Single substitutions in a helical minibinder against a Streptosporangiaceae EF-hand protein

The starting design is a 72-residue minibinder that lays three helices against its target, a Ca2+-binding EF-hand superfamily protein from Streptosporangiaceae. All structures and binding outcomes described here are computed predictions, not measurements.

Target sequence: MTRSLHESNVAALFALLDSTGDGRIAADDFKRIADKTCAAVAPDPDSREHQAIQQLCADWWERIREDADVDGDGAVSEAEFAQAVDHLVASHPQFQQMTSALTCAAFDAADTDEDGFISAPELDRFFSALGIPHEVVEGAFAQLDTDGDGRISRQEYAEGVWVLLTSEDPAAPGSAILGQTRGR

Starting design: SDREEAERLAIEGIDWARDLLRRSSEPEDRALAALVLMIVMIIRVKVRRGRASPGEGARRLRTFLRLAKRAR

Folding the sequences together gives this model.
Amino acid sequence: MTRSLHESNVAALFALLDSTGDGRIAADDFKRIADKTCAAVAPDPDSREHQAIQQLCADWWERIREDADVDGDGAVSEAEFAQAVDHLVASHPQFQQMTSALTCAAFDAADTDEDGFISAPELDRFFSALGIPHEVVEGAFAQLDTDGDGRISRQEYAEGVWVLLTSEDPAAPGSAILGQTRGR
Amino acid sequence: SDREEAERLAIEGIDWARDLLRRSSEPEDRALAALVLMIVMIIRVKVRRGRASPGEGARRLRTFLRLAKRAR
């Protein structure tokens, strides 16, 4: 397994964040993600959940900017982003704290009955609001629900978001396929 | 092996989503690509943590990727 898997994952994440397609990410790209998330799960701008999501996305951008925007122009290229992700993963506790806070805010807003799980209807509400056909969302939920109880736990959601945000490479701890791990 | 197959399908899903994000600015396509990335990563974590076998992970990835590609 090669650096190309990691590079592909980081490139996909950068492309996801770069909503304008101009090859740079900036505060506005994180604001757009916060706005879309809030529209889906916390639309009341006066709610604590709405404000928390907005603040957490802004904080996430600030951490990236501090590590990657060395010339201070307010924008980060794909190459700078890749380096920042590598450093943030290496300094895991700090990045984990920020990721956990964002994950908790988004999960809690989506978990409208506050039972610590996201149900199929809650997931469908979120992704259908983003324009994904119900059949696709239903299929996604079916593949995530490994114990067949019709819901996704907070832990499962947090782990998935962590992997997406950190672009975890396949040699990370717990990968058994190739038996290789990155150093400590 | 089942692990090699699961890994190959994960890479296929990541590459497909990346290519879709690079080729389309449509909100629906961007949302679909994000969903594919999320599914791939969560299934990989479940296999890594022993909550699904590599063979089950491969089967779930294959099923979902076929569905996602048809929706596009």

Helix 2 of the binder forms the middle of the interface. Its Leu35, Met38, Ile39 and Ile42 cover a nonpolar surface that includes target Phe127, Ile132, Ala140 and Leu144. Polar contacts flank this stretch: binder Arg30 hydrogen-bonds to the target backbone at Ala15 and Leu16, and binder Lys46 forms a salt bridge with target Glu156. Helix 1 follows the target's N-terminal helix from Leu5 to Leu16, while helix 3 rests against the target segment from Val136 to Thr146. Each trial makes one substitution in the working design, the best binder so far, and is compared with it.

Trial 1. The A34L substitution in helix 2 leaves predicted affinity about the same. Ala34 already touches target Leu16, and leucine keeps that contact while extending to target Leu164. Binder Met41 also gains a contact with target Leu5. The site appears to have room for a larger nonpolar side chain, but the added contacts bring no evident benefit, and Ala34 is retained.

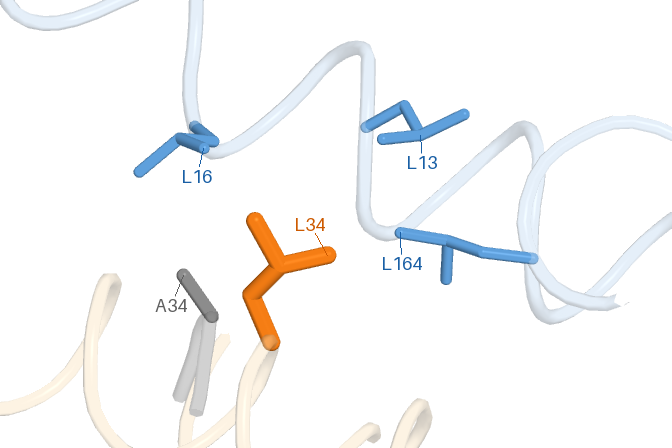
A34L beside target Leu13, Leu16 and Leu164, with the old side chain in gray, the new one in orange and target residues in blue. Here and below, any dashes link polar atoms that lie close in one sampled model; the description keeps to bonds found in a majority of the models.

Trial 2. R44Q, in helix 2, is expected to have little effect on affinity. Arg44 only grazes target Leu5 and Glu168 in this model, and glutamine keeps just the marginal approach to Leu5. Removing the positive charge probably costs little because the arginine is not firmly paired with the glutamate at this stage. The substitution is not adopted.

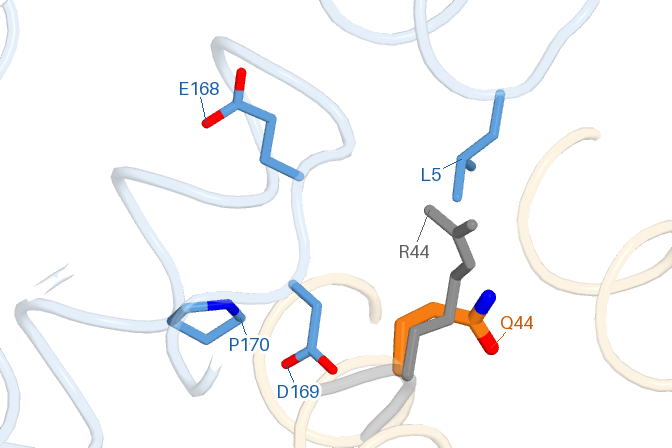
R44Q with target Leu5, Glu168, Asp169 and Pro170.

Trial 3. With E7Y in helix 1, predicted affinity is higher. Glu7 scarcely reaches target Leu5, whereas tyrosine lies against that residue and hydrogen-bonds to its backbone. Elsewhere, binder Ile42 gains a contact with target Tyr157. Tyrosine plausibly suits this position because its ring offers the leucine a nonpolar face, which a carboxylate cannot, while its hydroxyl remains available for hydrogen bonding. E7Y enters the working design.

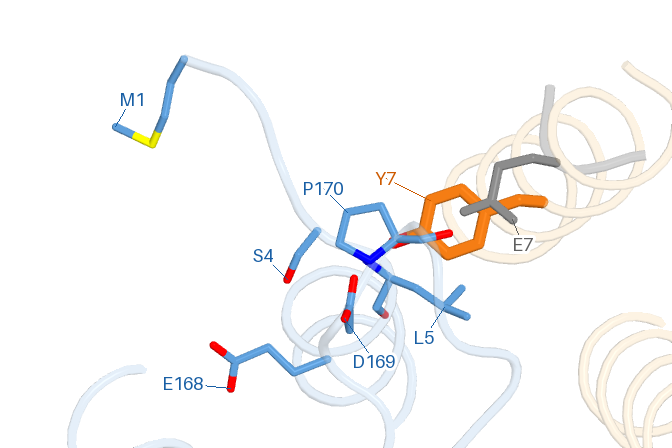
E7Y near target Met1, Ser4, Leu5 and Glu168 to Pro170.

Trial 4. Predicted affinity is essentially unchanged by R49M in helix 2. The salt bridge from Arg49 to target Glu159 gives way to methionine contacts with target Gln155 and Glu156. Binder Met38 and Met41 also lose touch with target Tyr157 and Leu164, respectively. The new packing may offset these losses, or the salt bridge may contribute little to begin with. The working design keeps Arg49.

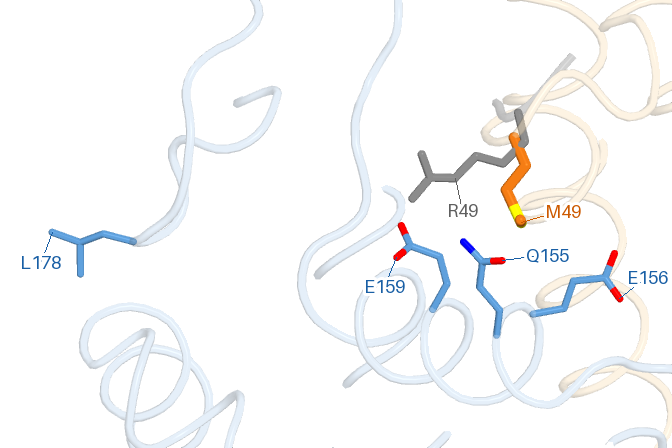
R49M with target Gln155, Glu156, Glu159 and Leu178.

Trial 5. R60S, in helix 3, makes no appreciable difference to predicted affinity. Arg60 hydrogen-bonds to the backbone of target Ala142 and Gln143 and lies along Gln143 and Thr146. The much shorter serine engages only Gln143, though it still forms a hydrogen bond there, and binder Ile42 loses its contact with target Tyr157. The long reach of arginine thus seems dispensable here. Serine offers no advantage, however, and is not carried forward.

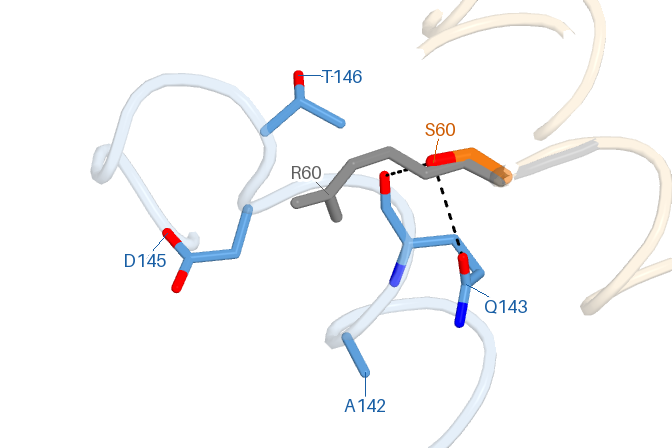
R60S beside target Ala142, Gln143, Asp145 and Thr146.

Trial 6. After L67F in helix 3, predicted affinity stays level with that of the working design. Leu67 sits against target Glu135, Val136 and Gly139. Phenylalanine keeps Glu135 and Val136 but not Gly139, and the nearby binder Phe64 loses its contact with Val136. The larger ring appears to redistribute the packing on this target helix without improving it, so Leu67 stays.

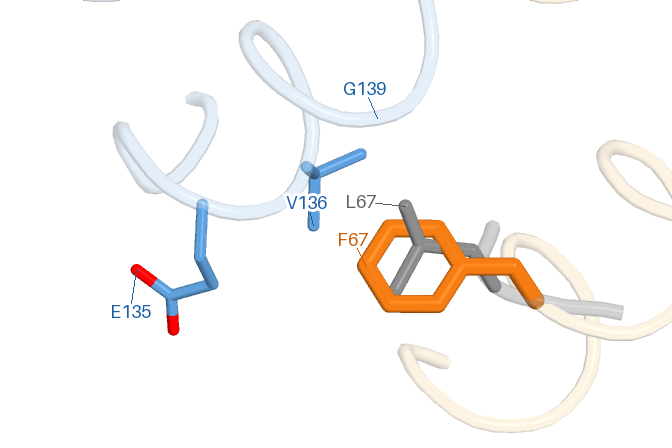
L67F facing target Glu135, Val136 and Gly139.

Trial 7. R48P, in helix 2, is expected to reduce affinity greatly. Arg48 makes only glancing contact with target Glu159 and Val163 in the working design, and the proline variant cannot be placed reliably on the target. The loss of such light contacts is unlikely to explain so large an effect. Proline lacks the amide hydrogen needed for helical hydrogen bonding, so a more probable cause is distortion of the helix that carries the center of the interface. The substitution is rejected.

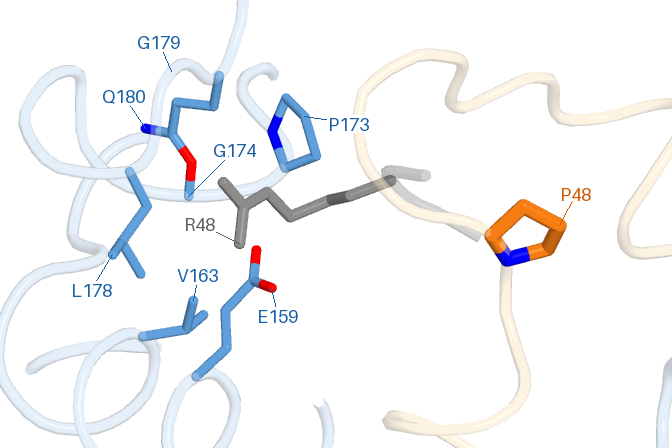
R48P laid onto the working design's pose, with target Glu159, Val163, Pro173, Gly174 and Leu178 to Gln180.

Trial 8. Predicted affinity is lower with R30I in helix 2. Arg30 hydrogen-bonds to the backbone of target Ala15 and Leu16 and touches Ser19, whereas isoleucine merely brushes Leu16. Binder Asp15 gains a salt bridge with target Arg3, but binder Lys46 loses its hydrogen bond to the backbone of target Leu144. Near Arg30 a target helix gives way to a loop, and backbone carbonyls in such places often lack partners. A short, branched hydrocarbon cannot donate hydrogen bonds to them, which may account for the decline. Arg30 is kept.

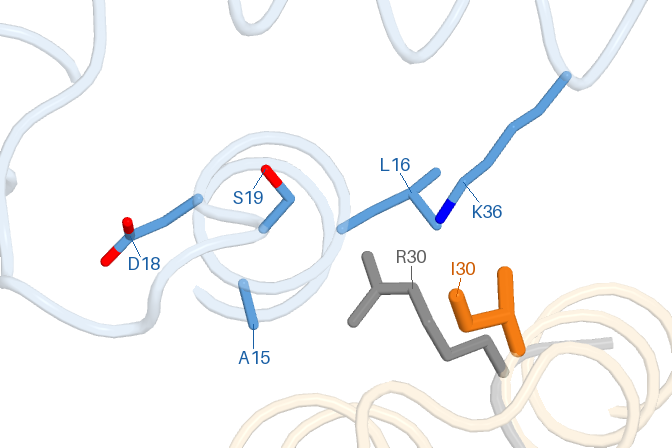
R30I with target Ala15, Leu16, Asp18, Ser19 and Lys36.

Trial 9. R30Y, at the same position, is expected to reduce affinity. Tyrosine preserves a hydrogen bond to the backbone of target Leu16 and rests against target Leu16 and Ile33, but it gives up the Ala15 bond and the Ser19 contact. Binder Ile42 also parts from target Tyr157. Taken with trial 8, this suggests that neither nonpolar bulk nor a hydroxyl donor replaces the flexible, positively charged arginine at the end of the target helix. The working design is unchanged.

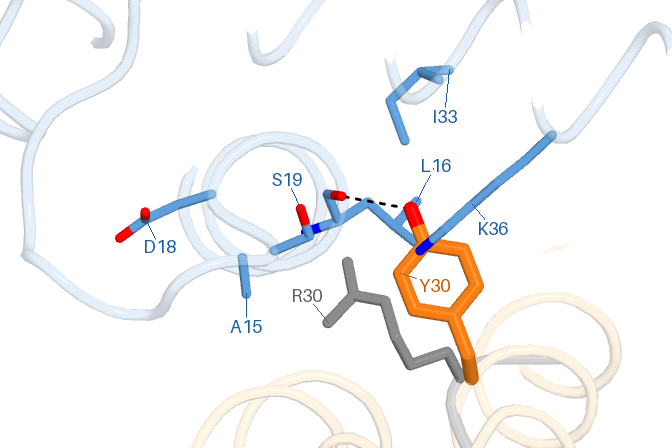
R30Y with target Ala15, Leu16, Asp18, Ser19, Ile33 and Lys36.

Trial 10. With I11E in helix 1, predicted affinity is much lower. Ile11 makes a hydrophobic contact with target Leu5, one helical turn from binder Tyr7. No dependable binding arrangement emerges for the glutamate variant, so its contacts cannot be described. A likely explanation is that the substitution both removes nonpolar packing and puts a charge where it would have to shed water without a compensating partner. Ile11 remains in place.

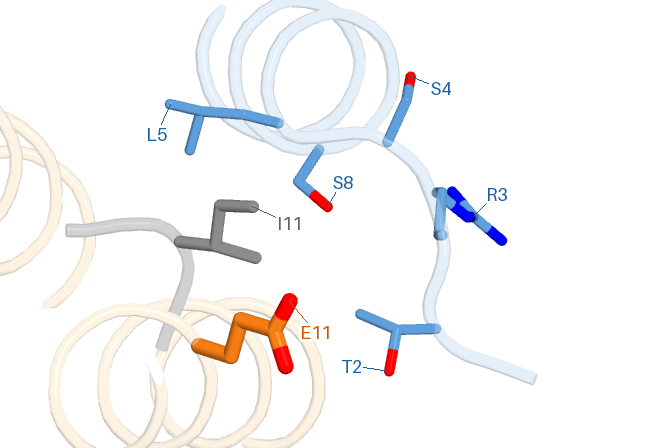
I11E near target Thr2, Arg3, Ser4, Leu5 and Ser8.

Trial 11. T63N, in helix 3, is predicted to be roughly neutral for affinity. Thr63 leans on target Gln143, and asparagine makes only a faint contact with it. Target Tyr157 exchanges binder Ile42 for Met41 as a neighbor, and the salt bridge between binder Arg51 and target Glu156 is lost. Tolerance of these changes suggests that the threonine contact is a minor one. The substitution is not retained.

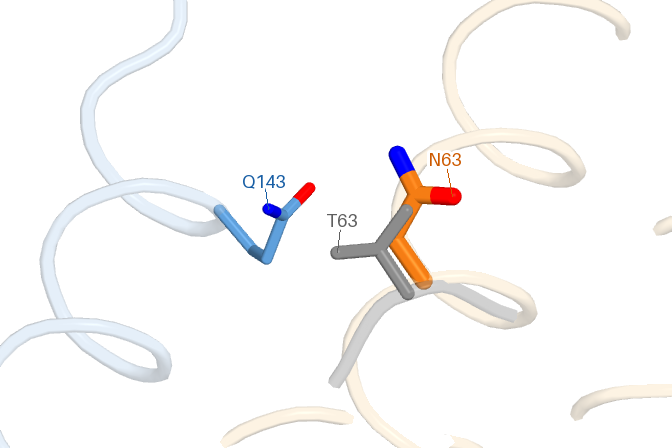
T63N beside target Gln143.

Trial 12. L37M, in helix 2, is expected to enhance affinity greatly. Leucine and methionine both contact target Ala12, so the local contacts do not explain the size of the effect. Elsewhere, binder Ala10 meets target Leu5 and binder Met41 meets target Tyr157, while binder Ile14 loses target Asn9. One possibility is that the unbranched, more flexible methionine lets helices 1 and 2 settle better against the target. L37M joins E7Y in the working design.

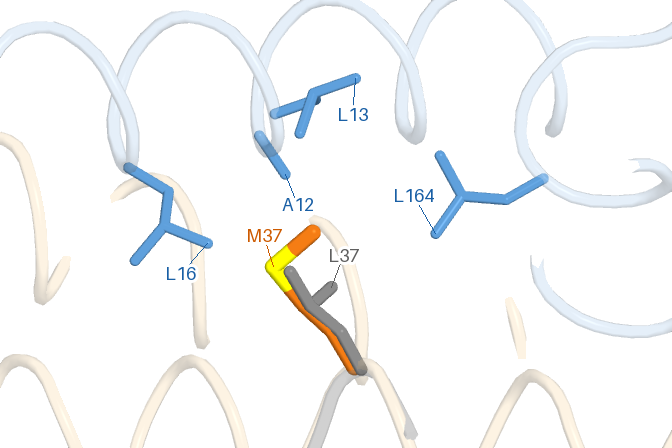
L37M among target Ala12, Leu13, Leu16 and Leu164.

Trial 13. Predicted affinity holds steady with R3K, near the start of binder helix 1. Neither arginine nor lysine makes a persistent contact with the target, although binder Tyr7 gains one with target Glu168. A neutral result is consistent with an exchange that preserves charge outside the binding surface. The binder keeps Arg3.

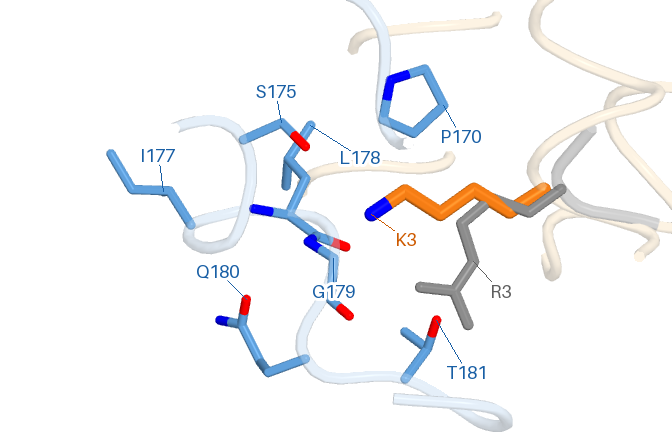
R3K with target Pro170, Ser175 and Ile177 to Thr181.

Trial 14. The I42V substitution in helix 2 yields a predicted affinity similar to that of the working design. Both side chains contact target Leu144, and no other contacts change. Valine is shorter by a methylene group but is likewise nonpolar and beta-branched, which apparently suffices here. With nothing gained, Ile42 is retained.

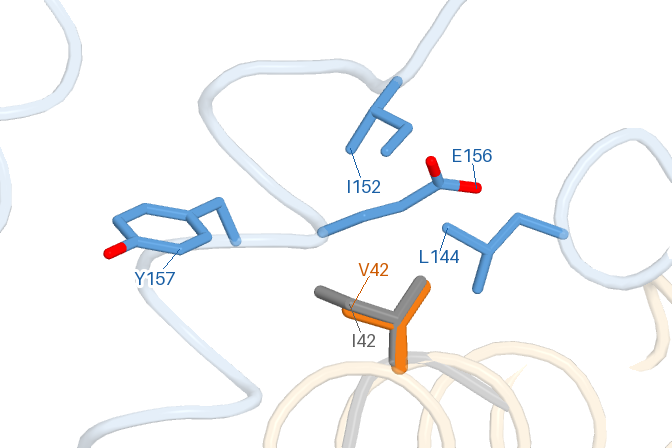
I42V among target Leu144, Ile152, Glu156 and Tyr157.

Trial 15. For I14M in helix 1, predicted affinity is higher. Ile14 touches only target Ser8 in the working design, whereas methionine spans Ser8, Asn9 and Ala12. The longer chain probably helps by following a full turn of the target helix, whose small side chains leave room for it, as far as the alanine that binder Met37 also contacts. The gain comes despite a lost contact between binder Met38 and target Leu123. I14M is carried forward with E7Y and L37M.

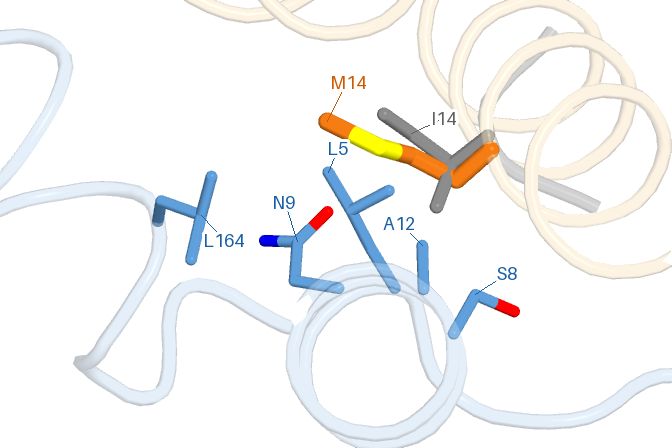
I14M with target Leu5, Ser8, Asn9, Ala12 and Leu164.

Trial 16. L67Q, in helix 3, is expected to leave affinity much as it is. Leucine's contacts with target Val136 and Gly139 are replaced by a hydrogen bond to the backbone of target Glu135. Binder Met38 regains target Leu123 and binder Lys46 settles against target Glu156, while binder Arg44 loses a salt bridge with target Glu168. Since leucine, phenylalanine and glutamine all fare alike, position 67 seems to be a permissive edge of the interface. Leu67 stays.

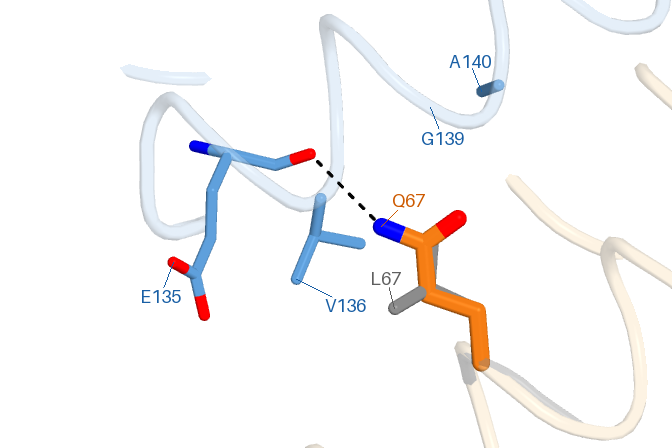
L67Q facing target Glu135, Val136, Gly139 and Ala140.

Trial 17. With Y7E, which restores the starting residue in helix 1, predicted affinity is lower. The backbone hydrogen bond and close packing with target Leu5 disappear, leaving glutamate only marginally in contact. A regained contact between binder Met38 and target Leu123 does not make up the difference. The result mirrors trial 3 and indicates that tyrosine still contributes when Met14 and Met37 are present. Tyr7 is retained.

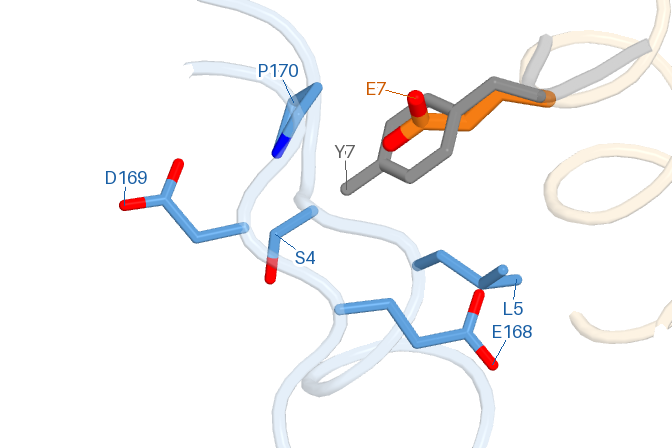
Y7E near target Ser4, Leu5, Glu168, Asp169 and Pro170.

The best design overall is the one from trial 15, carrying E7Y, I14M and L37M. Its predicted affinity is much higher than that of the starting design, and its interface is modelled with confidence. In this final model, binder Met37 reaches target Leu13 and Leu16 as well as Ala12.

Final design: SDREEAYRLAIEGMDWARDLLRRSSEPEDRALAALVMMIVMIIRVKVRRGRASPGEGARRLRTFLRLAKRAR

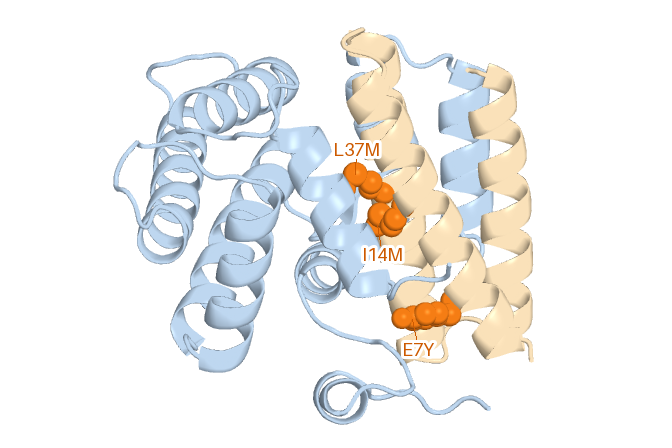
The final complex, with the target in pale blue, the binder in pale orange and the substituted side chains Tyr7, Met14 and Met37 as orange spheres.

The predictions favor a binder that fits closely along the target's N-terminal helix, which all three beneficial substitutions contact. Beside target Leu5, they prefer tyrosine at binder position 7, combining an aromatic face with a hydrogen bond, and nonpolar isoleucine at position 11. Around target Ala12, flexible methionine is favored over the branched starting residues at positions 14 and 37, with the larger effect at 37. Where that helix ends, arginine at position 30 is preferred to either isoleucine or tyrosine.

The nonpolar face of binder helix 2, including Leu35, Met38, Ile39, Met41 and Ile42, covers the center of the modelled site. Of these residues only Ile42 is varied, and it tolerates valine. The substitutions tried at binder positions 3, 34, 44, 49, 60, 63 and 67 also make little difference, so an added contact or hydrogen bond does not by itself imply higher predicted affinity. The predictions disfavor glutamate at position 7 and the tested replacements of Arg30, and they weigh most heavily against glutamate at position 11 and proline at position 48 in helix 2.